# Designing a minibinder against an Apea-like HEPN domain protein

The target is an Apea-like HEPN domain-containing protein from Sphingobacteriaceae.

Target sequence: MERSTKQYLKDFRDDIRNDVNFDLLMEFFVVFSRFEFTLKIAGYLQDNVKNEARPDWLKYGLKKKETFDDYIDSLETGNELKMAIEYILINPPKKQFVGDGNMLIFALVPDENPSNTQKLCTYITRIRNNLFHGAKFLKSYGDSSRDWKLIHCALLVLSCWIDDDQNFRSWFFEG

Starting binder sequence: SDEDEEEIALFFYVLALLSIIYVKSNSGAISFKEMVEIVEKAKDIVENGGSPDELEDIIDKLAKKHPDEYEKFKREFL

All structures and effects on binding described here are computational predictions, not measurements.

## 1. Lys43→Tyr/Glu47→His

Binder Lys43 rests against target Asp23, Met26 and Glu27, forming a salt bridge with Glu27, while binder Glu47 sits near the like charge of Asp23. How does replacing both compare with the parent sequence, the best design so far?

Result: The variant ranks lower. His47 hydrogen-bonds to Asp23 and Tyr43 still touches Asp23 and Met26, but the salt bridge disappears, as does binder Ala42's contact with Met26. Losing the positive charge beside this acidic patch may outweigh the relief from repulsion.

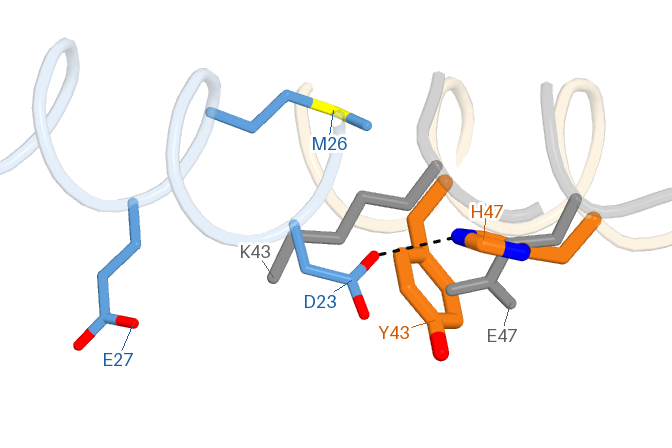
Lys43→Tyr/Glu47→His beside target Asp23, Met26 and Glu27, with old side chains gray, new ones orange and target residues blue. Each close-up shows one of several predicted models, with close polar atoms joined by dashes; some don't hold up in repeat predictions, and the text doesn't count them.

## 2. Phe11→Tyr/Leu15→Ile

Binder Phe11 lies against target Ile16, Val20 and Phe22, and binder Leu15 grazes target Leu25. What follows from adding a hydroxyl to one and moving the branch of the other?

Result: The ranking is essentially unchanged, so the parent sequence stays. Tyr11 keeps Phe22 and trades Ile16 and Val20 for target Phe137, while Ile15 remains marginal. One set of hydrophobic contacts seems to compensate for another.

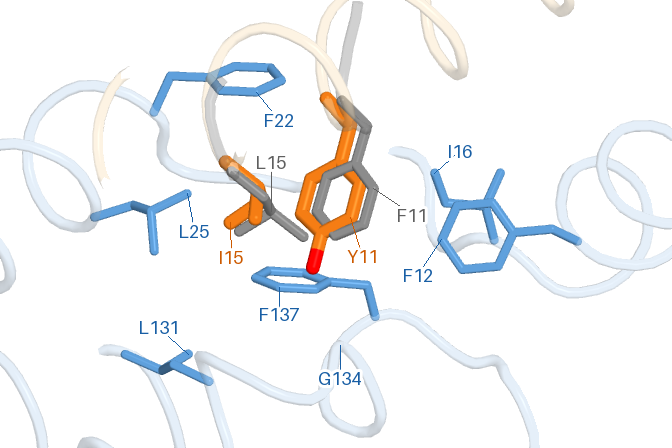
Phe11→Tyr/Leu15→Ile near target Ile16, Phe22, Leu25 and Phe137.

## 3. Glu7→Leu/Ser25→Asp/Asn26→Gln

Binder Glu7 forms salt bridges with target Arg13 and Arg17. Binder Ser25 skims target Ser33, Arg34 and Phe37, and binder Asn26 makes a backbone hydrogen bond to target Lys40. What happens when the negative charge moves and the amide lengthens?

Result: This variant ranks about level and is not kept. Leu7 gives up both salt bridges but lies along the arginines and target Ile16. Asp25 pairs with Arg34 and hydrogen-bonds to Ser33, Gln26 adds hydrogen bonds to Ser33 and Lys40, and binder Met35 leaves Arg34. Gains and losses probably cancel.

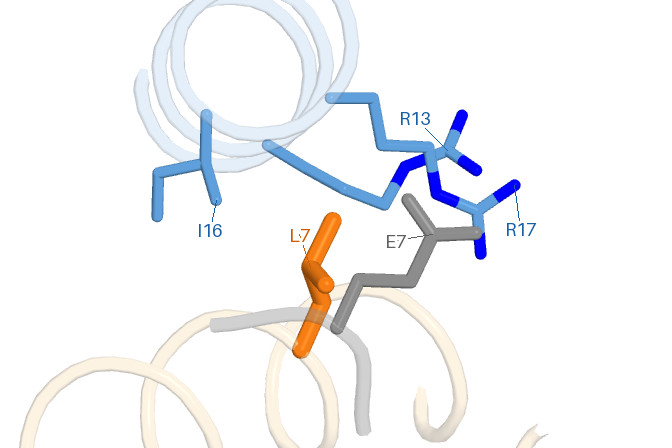
Glu7→Leu beside target Arg13, Ile16 and Arg17.

## 4. Ser19→Ile/Asn26→Glu/Phe32→Ala

Binder Ser19 just reaches target Phe132, binder Asn26 bonds to target Lys40, and binder Phe32 nestles among target Val30, Arg34, Phe172 and Phe173. How do these three substitutions fare together?

Result: They rank far lower, with no reliable bound arrangement predicted. Alanine cannot fill the space of an aromatic ring, which makes position 32 a plausible cause, though the other substitutions may contribute.

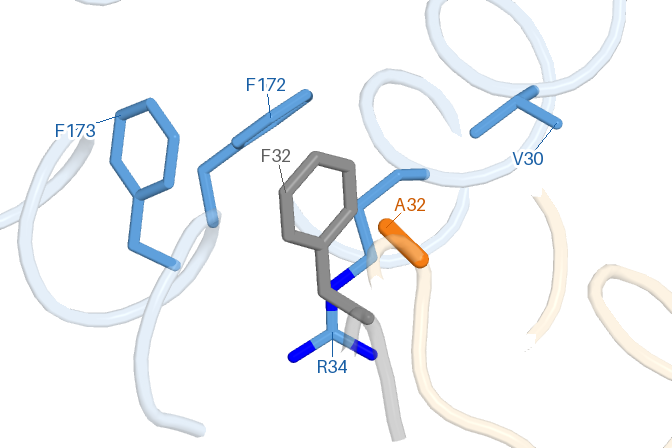
Phe32→Ala, overlaid on the parent's pose, with target Val30, Arg34, Phe172 and Phe173.

## 5. Ala42→Ile/Phe77→Tyr

Binder Ala42 touches target Met26, whereas binder Phe77 has no consistent partner on the target. What does enlarging both do?

Result: The ranking falls sharply. Ile42 retains Met26, Tyr77 reaches target Phe132, and binder Tyr22 gains target Phe32 and Arg128. However, binder Val14 loses Met26, and binder Lys43 stops packing against target Asp23 and Glu27, despite a new salt bridge to Asp23. Isoleucine may crowd this area, but the contacts do not clearly explain so large a drop.

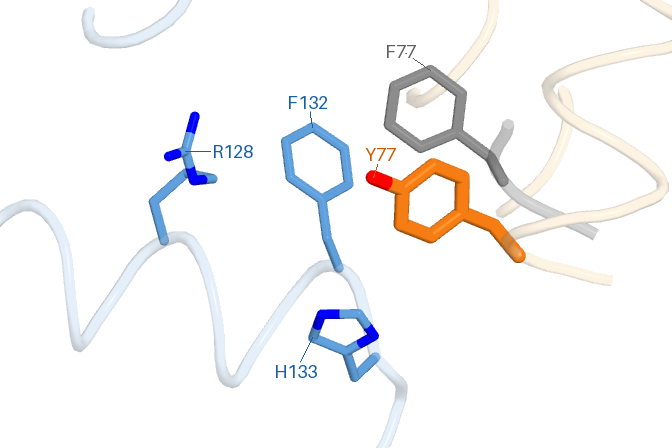
Phe77→Tyr near target Arg128, Phe132 and His133.

## 6. Glu7→Leu/Met35→His

Binder Glu7 pairs with target Arg13 and Arg17, and binder Met35 lies across target Val30 and Arg34. Where does this pair of substitutions rank?

Result: It ranks much lower, and the binder cannot be placed with confidence. Leu7 is tolerated in variant 3, so suspicion falls on His35, a polar ring replacing a flexible hydrophobic chain. Variant 3 has possible compensating contacts, however, so the lost salt bridges could also matter.

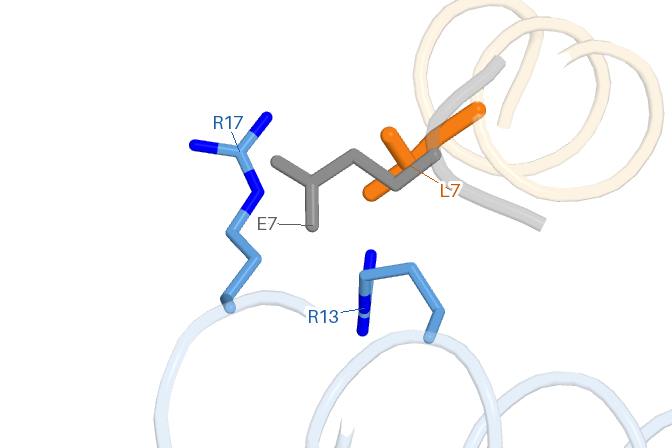
Glu7→Leu beside target Arg13 and Arg17.

## 7. Leu18→Phe/Ser19→Pro/Lys43→Arg

Binder Leu18 sits among target Leu25, Met26 and Phe29, binder Ser19 brushes target Phe132, and binder Lys43 pairs with target Glu27. What is the effect of two new rings and a different positive group?

Result: The variant ranks far below the parent sequence. Phe18 keeps the same neighbors, Pro19 has no stable target contact, and Arg43 pairs with target Asp23 instead. The binder shifts, separating its Asp4 from target Arg13 and its Phe11 from target Val20. Proline lacks the backbone NH that a helix needs and may distort the first helix, although the bulk of Phe18 could also displace it.

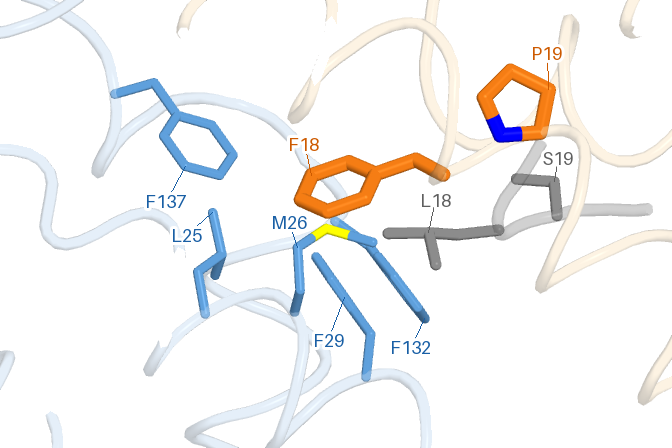
Leu18→Phe/Ser19→Pro near target Leu25, Met26, Phe29 and Phe132.

## 8. Phe12→Tyr/Lys43→Arg

Binder Phe12 meets the target's own Phe12, and binder Lys43 contacts target Asp23, Met26 and Glu27. Do two conservative substitutions change the ranking?

Result: Yes, the pair ranks lower. Tyr12 keeps its partner, and Arg43 forms salt bridges with both acids but loses Met26. That loss, or a hydroxyl in hydrophobic surroundings, might be responsible. The contacts leave the cause uncertain.

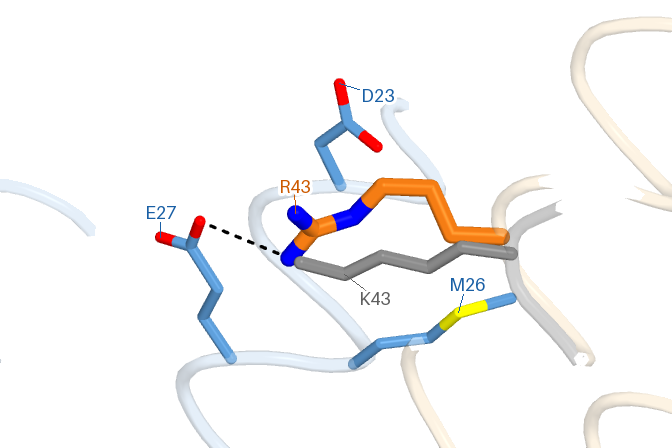
Lys43→Arg beside target Asp23, Met26 and Glu27.

## 9. Leu15→Met/Leu18→Tyr

Binder Leu15 lightly touches target Leu25, while binder Leu18 fits against Leu25, Met26 and Phe29. How does the interface respond to longer side chains here?

Result: A much lower ranking follows. Met15 finds no consistent partner. Tyr18 keeps Phe29 but abandons Leu25 and Met26, reaching target Phe132 and hydrogen-bonding to target Ser33. The binder moves, and its Asp4 and Ala42 lose target Arg13 and Met26, respectively. Together with variant 7, this suggests that an aromatic ring is too large for position 18.

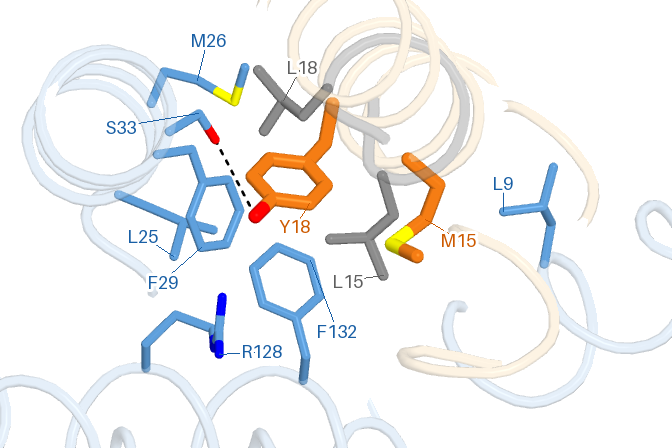
Leu15→Met/Leu18→Tyr among target Leu25, Met26, Phe29, Ser33 and Phe132.

## 10. Glu7→Thr/Ser19→Phe/Val39→Tyr

Binder Glu7 pairs with target Arg13 and Arg17, binder Ser19 grazes target Phe132, and binder Val39 rests on target Met26 and Val30. What comes of removing a charge and adding two aromatics?

Result: The design ranks far lower, with no dependable predicted complex. Either rigid ring could crowd a site that previously held a small residue, and threonine cannot form the salt bridges. These effects cannot be separated.

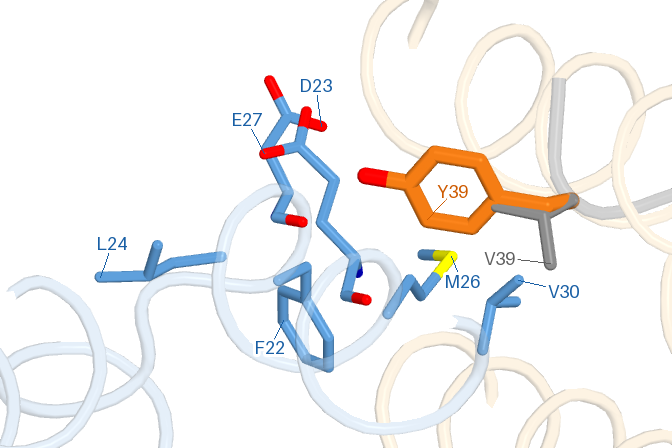
Val39→Tyr, overlaid on the parent's pose, near target Met26, Glu27 and Val30.

## 11. Ile8→Val/Ser19→Phe/Phe32→Leu

Binder Ile8 touches target Leu9 and Phe12, binder Ser19 borders target Phe132, and binder Phe32 contacts target Val30, Arg34, Phe172 and Phe173. How does redistributing hydrophobic bulk turn out?

Result: This variant also ranks much lower, and its placement is uncertain. It shares Phe19 with variant 10 and the loss of binder Phe32 with variant 4, so crowding at one site and underfilling at the other are both plausible.

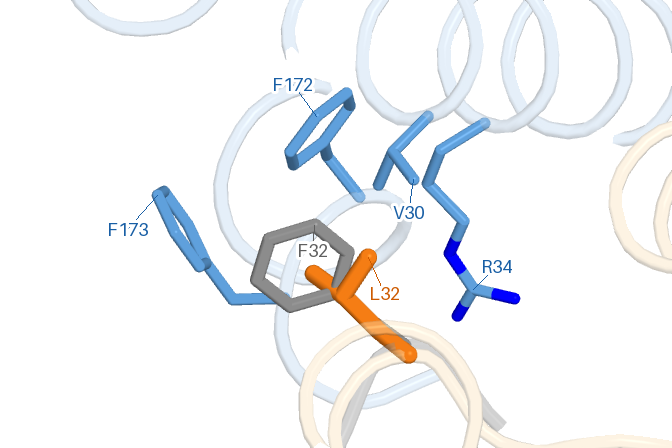
Phe32→Leu, overlaid on the parent's pose, with target Val30, Arg34, Phe172 and Phe173.

## 12. Ile8→Leu/Ile20→Tyr

Binder Ile8 lies against target Leu9 and Phe12, while binder Ile20 makes no regular target contact. What does replacing these isoleucines do?

Result: The ranking drops steeply. Leu8 only brushes target Phe12, and Tyr20 stays off the target. The binder shifts, loosening its Phe11 from target Val20 and its Lys43 from target Asp23 and Glu27. Leucine may fit poorly, or tyrosine may disturb the binder's own packing.

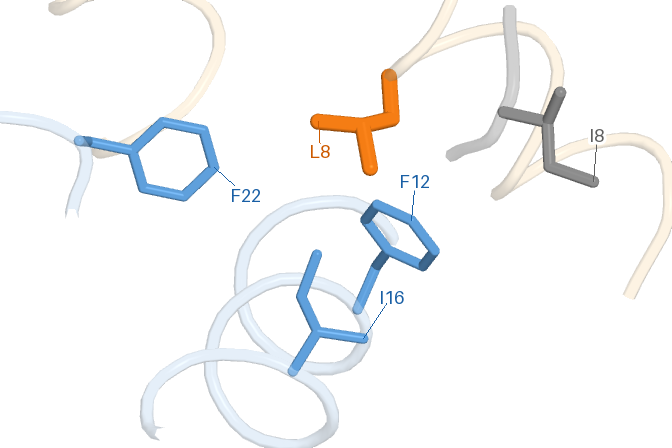
Ile8→Leu, with the old binder overlaid on the new pose, near target Phe12, Ile16 and Phe22.

## 13. Glu3→Asp/Ser25→Gly/Val39→Met

Binder Glu3 barely reaches target Arg13, binder Ser25 skims target Ser33, Arg34 and Phe37, and binder Val39 contacts target Met26 and Val30. What happens when two side chains shrink and one lengthens?

Result: The variant ranks higher and becomes the parent sequence. Asp3 has no lasting target contact and Gly25 stays peripheral, while Met39 keeps both neighbors and adds target Glu27. Binder Tyr22 gains packing with target Phe32 and hydrogen bonds to target Ser33 and Arg128. Flexible methionine may fill its site better, and glycine may let the helix settle closer, but no substitution earns the credit alone.

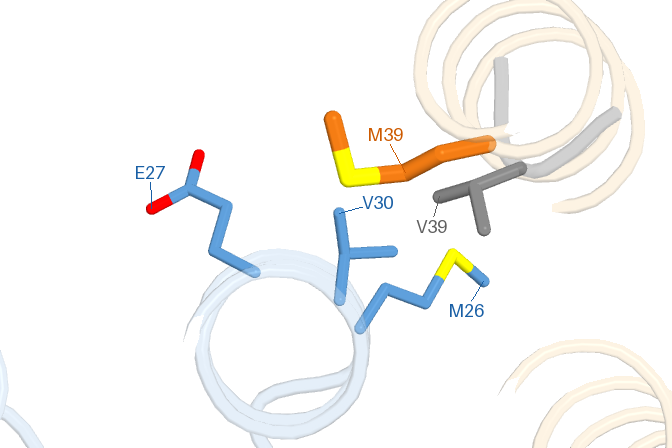
Val39→Met against target Met26, Glu27 and Val30.

## 14. Phe11→Asp/Phe32→Met/Met35→Trp

In the new parent sequence, Phe11 touches target Ile16, Val20, Phe22 and Phe137. Binder Phe32 and Met35 share target Val30 and Arg34, with Phe32 also reaching target Phe172 and Phe173. How does changing all three compare?

Result: It ranks far lower, and no convincing complex emerges. Aspartate brings charge to a hydrophobic patch, methionine removes a well-surrounded ring, and tryptophan adds considerable bulk. Any of these could be responsible.

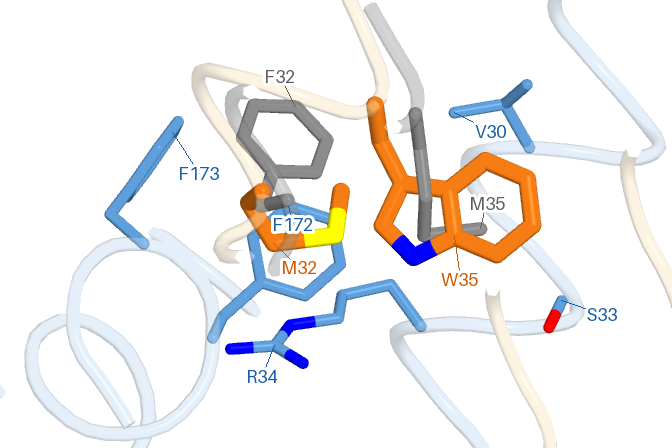
Phe32→Met/Met35→Trp, overlaid on the parent's pose, near target Val30, Arg34, Phe172 and Phe173.

## 15. Val14→Ala/Ser19→Gln

Binder Val14 contacts target Phe22 and Met26, and binder Ser19 sits at the edge of target Phe132. What does trimming one and extending the other achieve?

Result: The two designs rank about the same, and the parent sequence is retained. Ala14 keeps Phe22 but loses Met26, while Gln19 lies against Phe132. A small gain may offset a small loss.

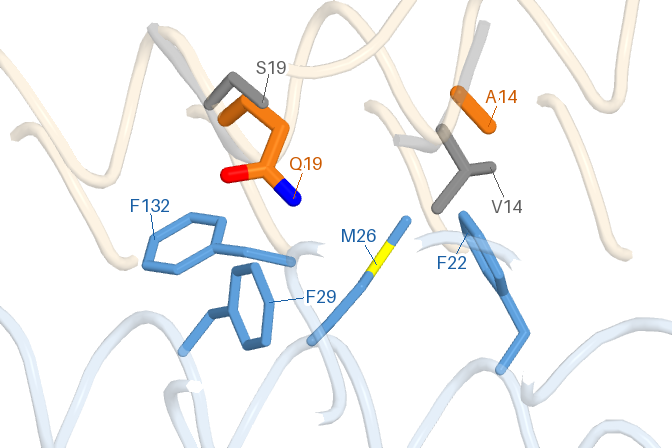
Val14→Ala/Ser19→Gln near target Phe22, Met26, Phe29 and Phe132.

## 16. Ser19→Gln/Phe77→Arg

Binder Ser19 makes glancing contact with target Phe132, and binder Phe77 has no settled target partner. How does glutamine fare when paired with a new positive charge?

Result: This combination ranks higher and replaces the parent sequence. Gln19 both packs against Phe132 and hydrogen-bonds to its backbone, while Arg77 stays off the target. Binder Phe11 loses target Phe22, and binder Val14 loses target Met26. The flexible amide offers the most direct explanation, but since variant 15 only ties, keeping Val14 or adding Arg77 may also matter.

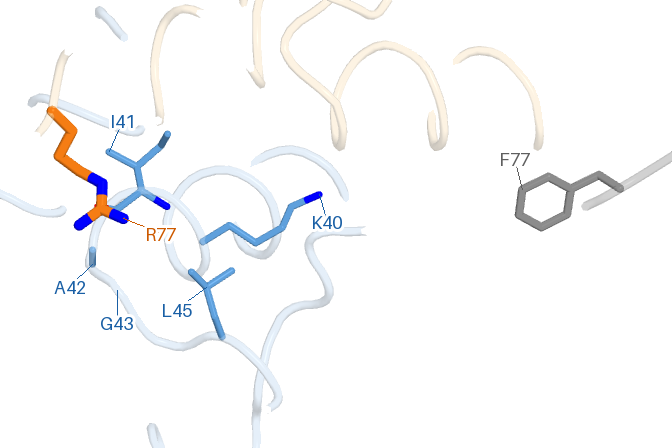
Phe77→Arg, with the old binder overlaid on the new pose, shown with target Lys40, Ile41 and Leu45.

## The resulting design

The best design combines variants 13 and 16 as Glu3→Asp/Ser19→Gln/Ser25→Gly/Val39→Met/Phe77→Arg. It ranks higher than the start, and its interface is predicted with confidence.

Final binder sequence: SDDDEEEIALFFYVLALLQIIYVKGNSGAISFKEMVEIMEKAKDIVENGGSPDELEDIIDKLAKKHPDEYEKFKRERL

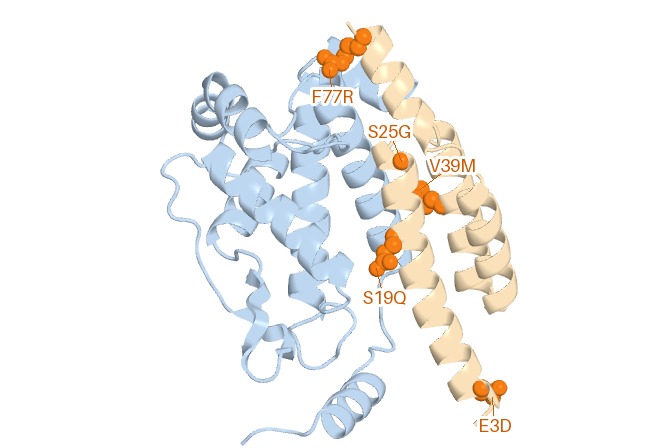
The whole final complex, with the target pale blue, the binder pale orange and side chains that differ from the start as orange spheres.

## What this target wants from a binder

The predictions favor a closely fitted hydrophobic face across the binder's first two helices. On the first, aromatics at 11 and 12 cover target Ile16, Phe137 and Phe12, while Leu18 fits target Leu25, Met26 and Phe29. On the second, Phe32 meets target Val30, Arg34, Phe172 and Phe173, and flexible methionines at 35 and 39 flank Val30. Binder Val14, Ala42 and Val46 surround target Phe22.

The favored polar contacts come from binder Gln19 at target Phe132, Tyr22 at target Ser33, Glu36 and Arg128, Asn26 at target Glu36 and Lys40, and Lys43 at target Glu27.

The predictions disfavor replacing binder Ile8, Phe32, Met35 or Lys43, placing aromatics at 18 or 39, and putting proline or bulky hydrophobic residues at 19. Each warning rests on combined substitutions and is therefore tentative. Extra salt bridges and hydrogen bonds do not reliably raise the ranking, and they appear most useful when the hydrophobic fit is preserved.